# Nanobody variants against a Camelimonas DUF3253 protein

The target was a DUF3253 domain-containing protein from Camelimonas, possibly one domain of the full protein. The site combined an arginine-bearing helix, nearby loops and the C-terminal tail.

Target sequence: MQRRRGVGVHLGLEEAARALLRAAGEGELVDPAVIARAVGGEKPEGWGPLMQPLRLALVKLAHDGSVIIYRKGTPADPDTFRGLYKVGRGPNFDVWEI

Starting nanobody: QVQLQESGGGTVQPGGSLKLSCSAAPESFIFIDAVGWFRQAPGQEREFVAGITLGNGRTYYADSVKGRFTISRDNAMNAVYLQMNSVKAEDTAVYYCAAYTGNSGRIRPENADYWGQGTQVTVSS

Predicted structure:
Amino acid sequence: MQRRRGVGVHLGLEEAARALLRAAGEGELVDPAVIARAVGGEKPEGWGPLMQPLRLALVKLAHDGSVIIYRKGTPADPDTFRGLYKVGRGPNFDVWEI
Amino acid sequence: QVQLQESGGGTVQPGGSLKLSCSAAPESFIFIDAVGWFRQAPGQEREFVAGITLGNGRTYYADSVKGRFTISRDNAMNAVYLQMNSVKAEDTAVYYCAAYTGNSGRIRPENADYWGQGTQVTVSS
Repeated sequence: MQRRRGVGVHLGLEEAARALLRAAGEGELVDPAVIARAVGGEKPEGWGPLMQPLRLALVKLAHDGSVIIYRKGTPADPDTFRGLYKVGRGPNFDVWEI
Repeated sequence: QVQLQESGGGTVQPGGSLKLSCSAAPESFIFIDAVGWFRQAPGQEREFVAGITLGNGRTYYADSVKGRFTISRDNAMNAVYLQMNSVKAEDTAVYYCAAYTGNSGRIRPENADYWGQGTQVTVSS
């Protein structure tokens, strides 16, 4: 039986975030605008509106340990950070059991 | 959204080899985080065979297939494979691929987000 995830911007953005963190490699940080462009295209009209929903999705992923929000190269509190940020793999990124 | 299709099944003699493929056409595995191969013989529950995580490329095998089967992935993320070598009669089953989304979880039948329809492997003298 196949299970469908809920439809919405957040699901597409989380998937893109994971795919881009996967492509960047372990230890690498990704600019959220790169993630937004992967979903919304290269024109600012397509990706710009995605930046706020993407921030919310990344905060959710940070709370579950899948990503870490970085400010100026240092992990930041996902509930209080402000300004420019990047994201990296968290301790629960790609952790699977049998 | 994602449709999985297994291929490569058939009849093989004991000691022989088969290569199974799981495709995620038309979209590929780019948004899939892990893949598992499972098998089910008549009257049995679906059992784990092999798994691969697509973040780190880590592989897992059931004890019954270690050293004989190899799970791998296509570099372009179009397919995941199960190479079956030195097959035995007890490997006869319908083989299913399953796909998982999320950063973590369990590669188990109840947690799969997508399933293929299965491909029959029959090991017969």

All structures and outcomes were computed predictions, and none was confirmed by experiment. Residues are numbered sequentially along each chain, not by an antibody scheme. Each variant was made from, and compared with, the best design so far, initially the starting nanobody.

## 1. D33V/L54E/Y114N

Asp33 in CDR1 formed salt bridges with target Arg18 and Arg22. Leu54 in CDR2 grazed target Arg22 and Asp94, while Tyr114 in CDR3 had no consistent partner.

The variant was expected to be a much weaker binder and could not be placed reliably on the target. Removing the charge that complemented both arginines was a plausible cause, though it was not tested alone.

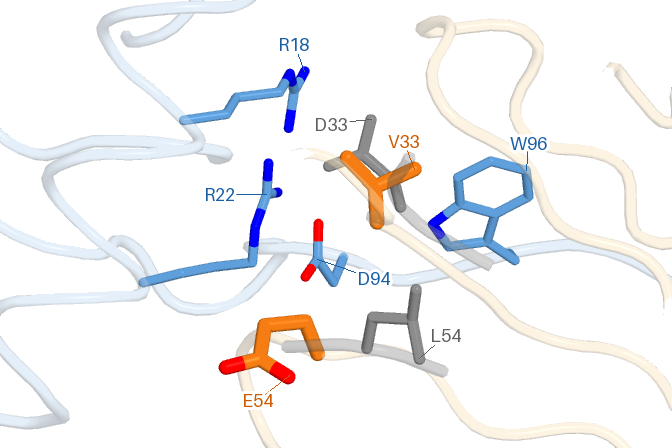
D33V and L54E near target Arg18, Arg22 and Asp94, with old side chains gray, new ones orange and target residues blue. The close-ups each come from a single predicted structure, whose polar contacts are dashed; a bond that most other predictions lack is treated as absent in the text.

## 2. F31L/G105E

Phe31 in CDR1 rested against target Glu15 and Ala19. Gly105 in CDR3 made backbone hydrogen bonds with target Val95 and Glu97.

The pair was predicted to be severely damaging, leaving the binding mode uncertain. Leucine may have covered the helix less well, and glutamate may have been repelled by the acidic tail.

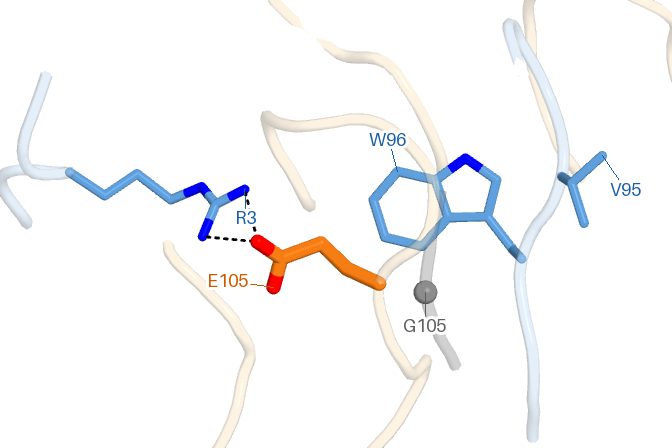
G105E beside target Arg3, Val95 and Trp96.

## 3. T53S/G102D

Thr53 in CDR2 hydrogen-bonded to target Asp94 and leaned on target Trp96. Gly102 in CDR3 only brushed target Arg18 and Trp96.

These substitutions were expected to reduce affinity sharply, and no dependable complex emerged. Serine kept the hydroxyl, so the missing methyl group or the added negative charge could have been responsible.

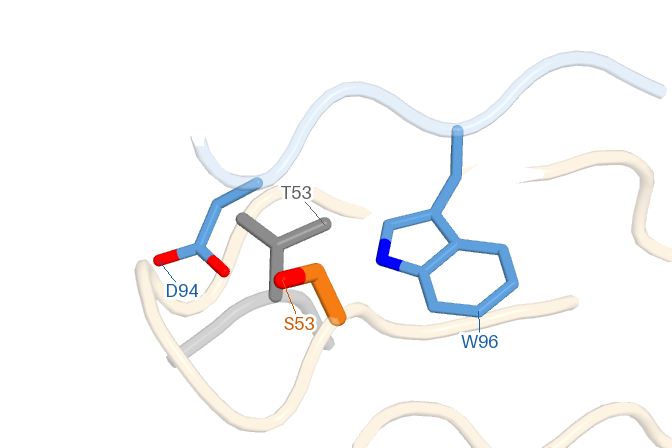
T53S with target Asp94 and Trp96.

## 4. L54M/R106K/I107R

Leu54 lay at the fringe of the interface. In CDR3, Arg106 formed a salt bridge with target Glu97, while Ile107 paired with that residue's backbone and packed against target Trp96.

A much weaker binder was expected, with no clear orientation. Lysine preserved the charge at 106, making the charged replacement of a hydrophobic isoleucine the likelier problem.

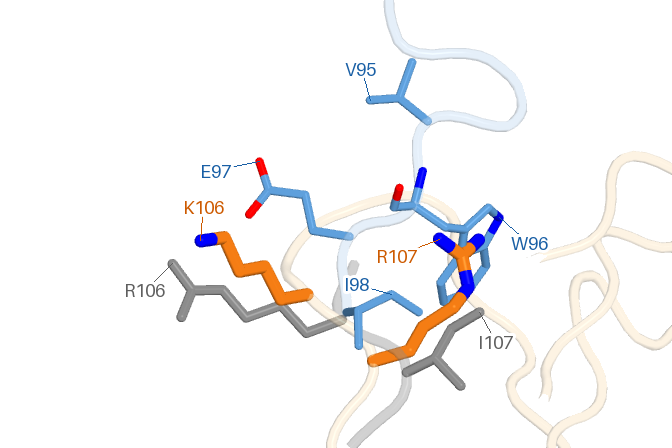
I107R and R106K overlaid on the earlier pose, near target Trp96 and Glu97.

## 5. F31D/I107Y

Both positions supplied hydrophobic contacts: Phe31 to the target helix and Ile107 to target Trp96.

The combination was predicted to be damaging, and the starting design remained the best so far. The new contacts were uncertain, but aspartate probably sacrificed nonpolar surface, and tyrosine may have fitted the tail poorly.

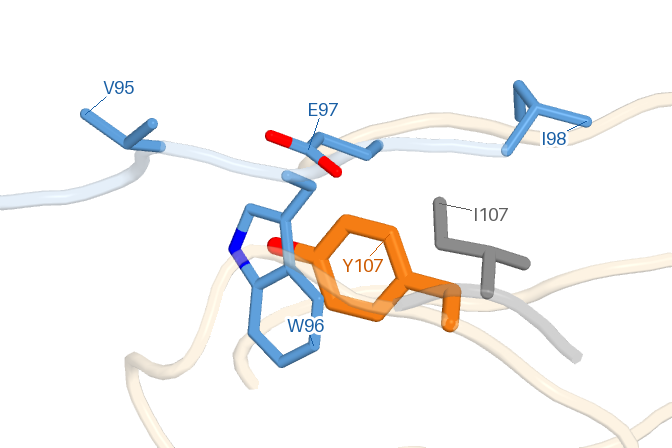
I107Y overlaid on the earlier pose, beside target Trp96, Glu97 and Ile98.

## 6. G55A/G102R/N103H

The backbone of Gly55 in CDR2 hydrogen-bonded to target Asp94, and Gly102 made only glancing contact. Asn103 in CDR3 touched target Arg18, Ser66 and Phe93, hydrogen-bonding to that serine and, backbone to backbone, to target Asp94 and Val95.

The variant was expected to be a much stronger binder, and all three substitutions were carried forward. Ala55 packed against target Arg22, Phe93 and Asp94. His103 lay against target Arg18 and Trp96 and hydrogen-bonded to the backbone of target Val95, whereas Arg102 scarcely reached the target. The added methyl and imidazole packing may have outweighed several lost contacts, including the bond from Gly105 to target Val95, but no substitution was isolated.

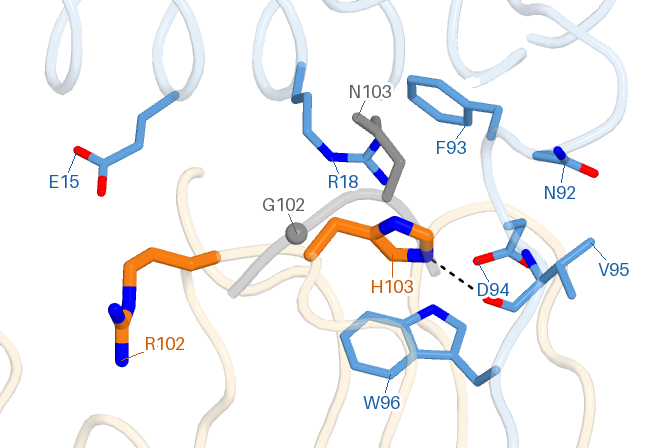
N103H and G102R among target Glu15, Arg18, Val95 and Trp96.

## 7. T53F/H103N/G105R

Thr53 engaged target Asp94 and Trp96, His103 contacted target Arg18, Val95 and Trp96, and Gly105 paired with the backbone of target Glu97.

A large reduction in affinity was expected, and the complex was poorly defined. Phenylalanine lacked the hydroxyl and may have crowded the tail, while losing the histidine ring could have added to the cost.

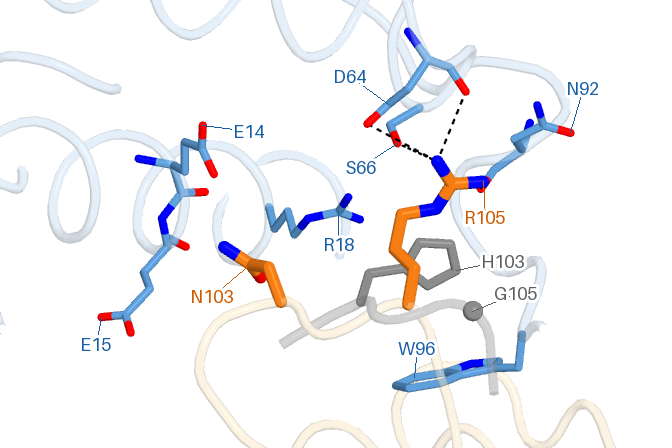
G105R and H103N near target Arg18, Asp64, Ser66 and Trp96.

## 8. A34L/A55Y/R106Y

Ala34 in CDR1 touched target Trp96, Ala55 sat against target Arg22, Phe93 and Asp94, and Arg106 paired its charge with target Glu97.

The set was predicted to be highly damaging. Leu34 still touched target Trp96, Tyr55 hydrogen-bonded to target Arg89, and Tyr106 met target Glu97 without a salt bridge. However, the nanobody shifted and Thr53 lost its contacts, suggesting that the extra bulk displaced CDR2.

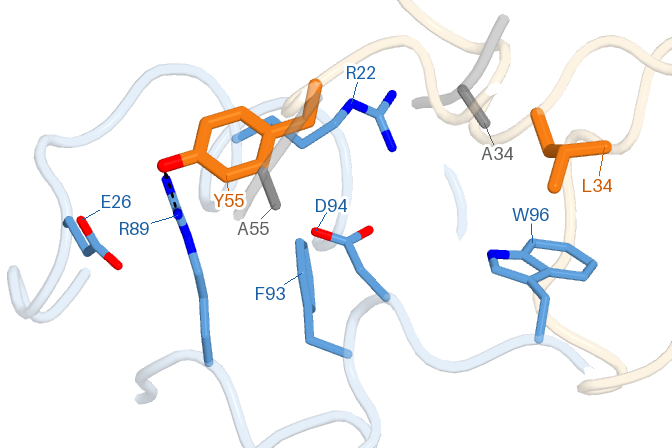
A55Y and A34L with target Arg22, Arg89, Asp94 and Trp96.

## 9. N56P/S104G

Asn56 in CDR2 held target Asp94 through packing and both side-chain and backbone hydrogen bonds. Ser104 in CDR3 skimmed target Trp96.

This variant was expected to be a far weaker binder, with no trustworthy placement. Proline cannot donate hydrogen bonds and may have distorted CDR2, while glycine may have loosened CDR3.

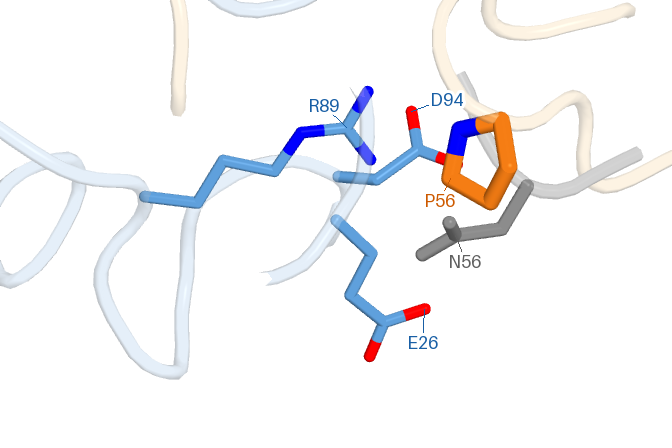
N56P near target Glu26, Arg89 and Asp94.

## 10. D33L/L54A/Y100E

Asp33 bridged target Arg18 and Arg22 and, like Tyr100 in CDR3, packed against target Trp96. Leu54 lightly touched target Arg22.

The substitutions were expected to reduce affinity greatly, and no reliable contacts could be assigned. Losing the salt bridges, the aromatic packing or both offered a likely explanation.

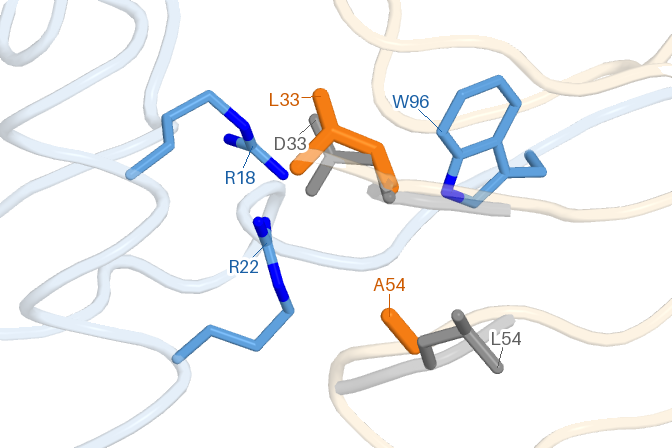
D33L and L54A overlaid on the earlier pose, with target Arg18, Arg22 and Trp96.

## 11. F31W/T101M

Phe31 by now packed only against target Ala19, and Thr101 in CDR3 hardly reached target Glu15.

The pair was predicted to be advantageous and was kept in the best design so far. Trp31 spread across target Gln2, Leu11, Glu15 and Ala16, with a backbone hydrogen bond to target Arg22. Met101 also reached target Leu11, and nanobody Asp113 gained contact with target Val9. Together, the larger side chains probably buried more nonpolar surface where the N-terminal loop met the helix.

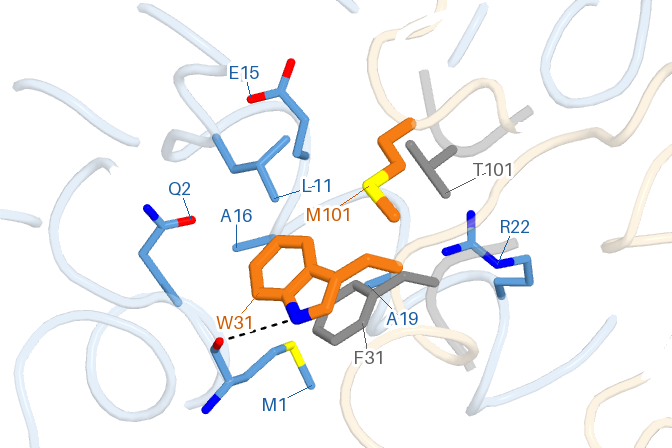
F31W and T101M against target Gln2, Leu11, Glu15 and Ala16.

## 12. D33K/G57S

Asp33 paired with target Arg18 and Arg22 and touched target Trp96. Gly57 in CDR2 had marginal contact with target Asp94.

Affinity was expected to fall steeply. The nanobody moved, Lys33 formed a salt bridge with target Glu15 instead, and Ser57 found no steady partner. CDR3 gained some contacts, but Trp31 left target Leu11 and Ala16. Repulsion between lysine and the arginines plausibly drove the rearrangement.

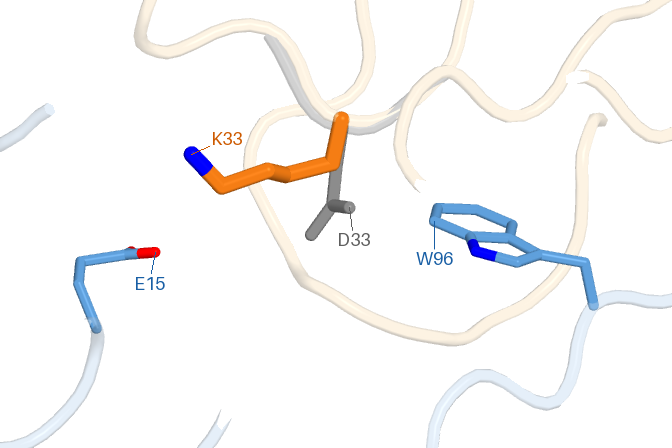
D33K near target Glu15 and Trp96, with the old binder overlaid on the new pose.

## 13. H103N/G105R

His103 now hydrogen-bonded to target Arg18 and packed against it and target Trp96. Gly105 made its backbone bond with target Glu97.

The variant was expected to be a weaker binder. Asn103 bonded to target Arg18 and Asp64 but left the tryptophan. Arg105 retained the backbone pairing and added hydrogen bonds and a salt bridge with target Asp64. Elsewhere, nanobody Trp31 lost its bond to target Arg22, and nanobody Asp113 and Tyr114 left target Val9. This mix of gains and losses did not clearly explain the outcome.

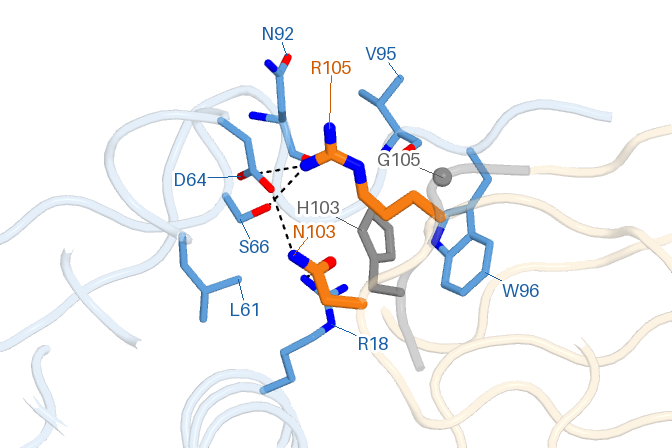
H103N and G105R among target Arg18, Leu61, Asp64 and Trp96.

## 14. A34M/T53K/G57R

Ala34 and Thr53 both lay against target Trp96. Thr53 also hydrogen-bonded to target Asp94, which Gly57 just brushed.

The trio was predicted to be severely damaging and gave no convincing complex. Although positive charges might have suited the aspartate, long side chains at 34 and 53 probably lacked room.

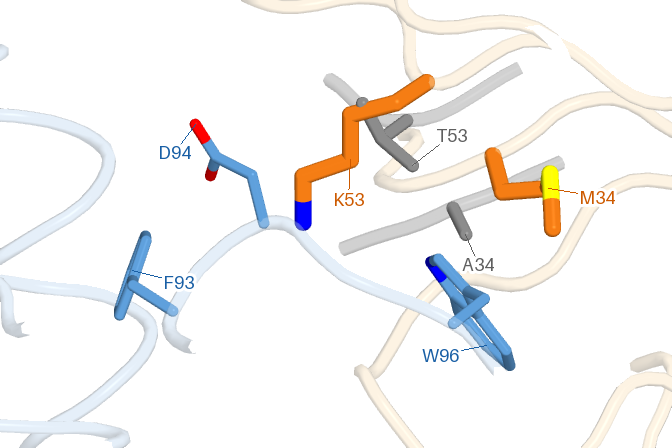
T53K and A34M beside target Phe93, Asp94 and Trp96.

## 15. W31F/R102G/H103N

These substitutions restored three starting residues. Trp31 had covered the patch around target Leu11, Arg102 had come to rest on target Glu15, and His103 had engaged target Arg18 and Trp96.

A far weaker binder was expected. Phe31 touched target Leu11, Glu15 and Ala19, the Gly102 backbone bonded to target Arg18, and Asn103 bonded to target Asp64. Backbone bonds to target Arg22 and packing on target Val9 disappeared. The three larger residues appeared to matter collectively, perhaps by covering more surface.

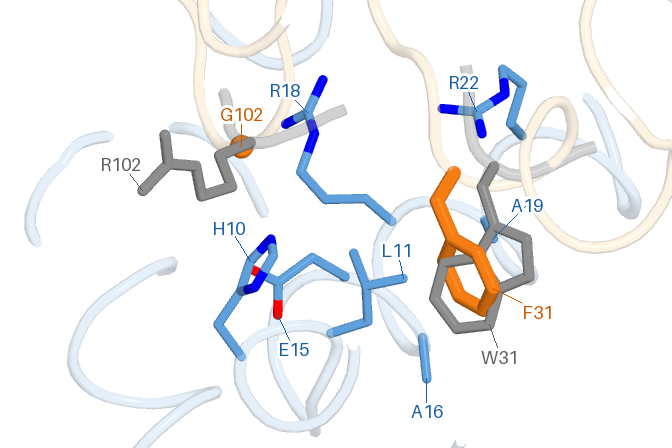
W31F and R102G near target Leu11, Glu15, Arg18 and Ala19.

## 16. T53I/Y60E/G105D

Thr53 bonded to target Asp94, and Gly105 to target Glu97. Tyr60 in CDR2 hydrogen-bonded to the backbone of target Trp96 and rested on that residue and target Ile98.

The changes were expected to reduce affinity drastically, leaving the geometry unresolved. Two new carboxylates near the acidic tail, along with two lost hydroxyls, were plausible causes.

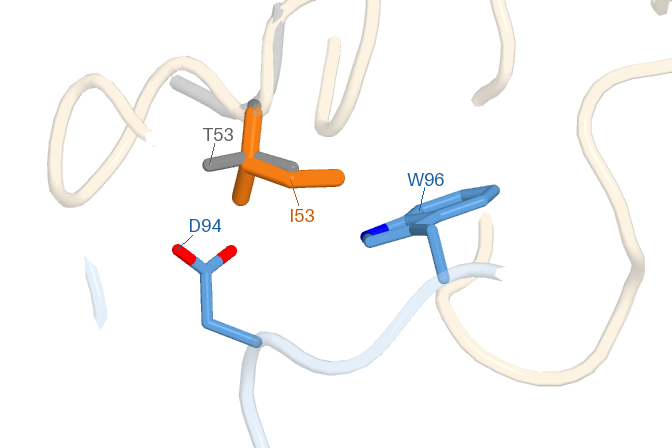
T53I overlaid on the earlier pose, with target Asp94 and Trp96.

## 17. T53I/L54Y

Thr53 contacted target Asp94 and Trp96, while Leu54 only grazed target Arg22.

This pair was predicted to be highly damaging, with no reliable binding mode. Isoleucine kept threonine's branching but not its hydroxyl. Every variant altering Thr53 fared much worse, suggesting that both shape and polarity mattered, although other substitutions always accompanied it.

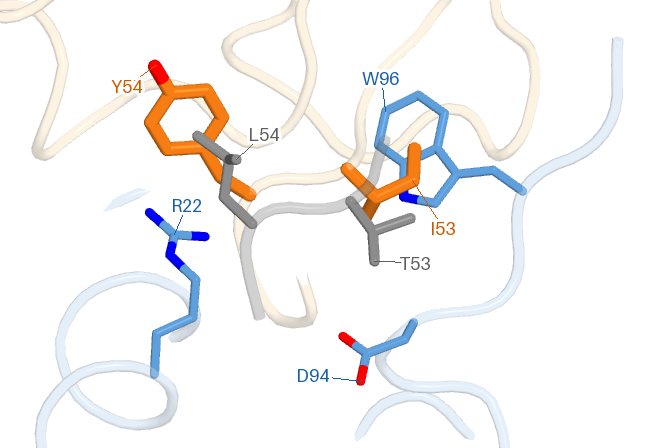
T53I and L54Y near target Arg22, Asp94 and Trp96.

## 18. Y60S/Y114D

Tyr60 held target Trp96 and Ile98, and Tyr114 leaned on target Val9.

The substitutions were expected to reduce affinity. Ser60 kept only the contact with target Ile98, Asp114 had no stable partner, and nanobody Arg108 let go of target Ile98. Removing both rings probably loosened the edges of the interface.

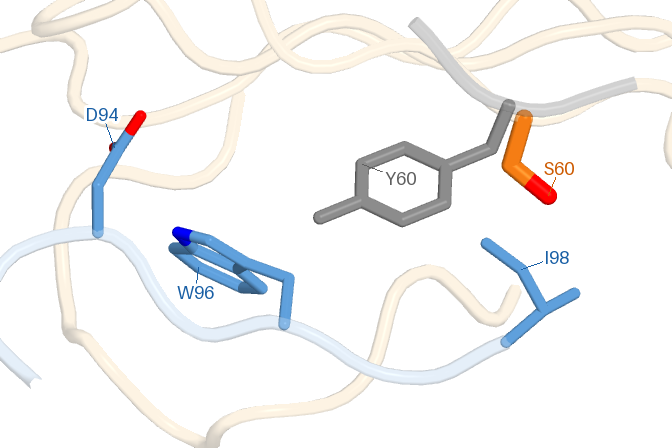
Y60S beside target Asp94, Trp96 and Ile98.

## The final design and what the target favored

The best design overall came from variant 11 and carried F31W/G55A/T101M/G102R/N103H. It was expected to be a much stronger binder than the starting nanobody, and its interface was modelled with confidence.

Final nanobody: QVQLQESGGGTVQPGGSLKLSCSAAPESFIWIDAVGWFRQAPGQEREFVAGITLANGRTYYADSVKGRFTISRDNAMNAVYLQMNSVKAEDTAVYYCAAYMRHSGRIRPENADYWGQGTQVTVSS

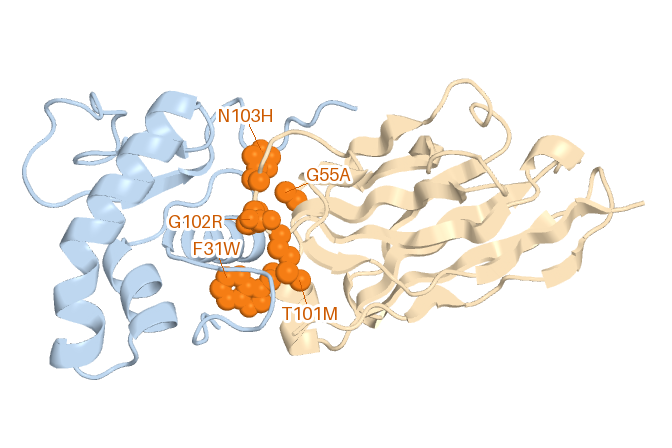
The final complex, with the target pale blue, the binder pale orange and side chains that differ from the start as orange spheres.

Along the helix and adjoining loop, the predictions favored aspartate at nanobody position 33, facing target Arg18 and Arg22, and large hydrophobic residues, Trp31 and Met101, over target Leu11. Nanobody Ala55, Arg102 and His103 were favored as a group, with the histidine spanning target Arg18 and Trp96.

Along the tail, they favored surrounding target Trp96 with the nanobody's compact Ala34 and Thr53, aromatic Tyr60 and Tyr100, and aliphatic Ile107. Polar Thr53 and Asn56 supplied hydrogen bonds to target Asp94, while Gly105 and Ile107 paired with the backbone of target Glu97.

The predictions disfavored losing the negative charge at 33, adding bulk at 34 or 53, placing proline at 56, and introducing acidic residues near the tail. Because every variant combined substitutions, these preferences for individual positions remained inferences.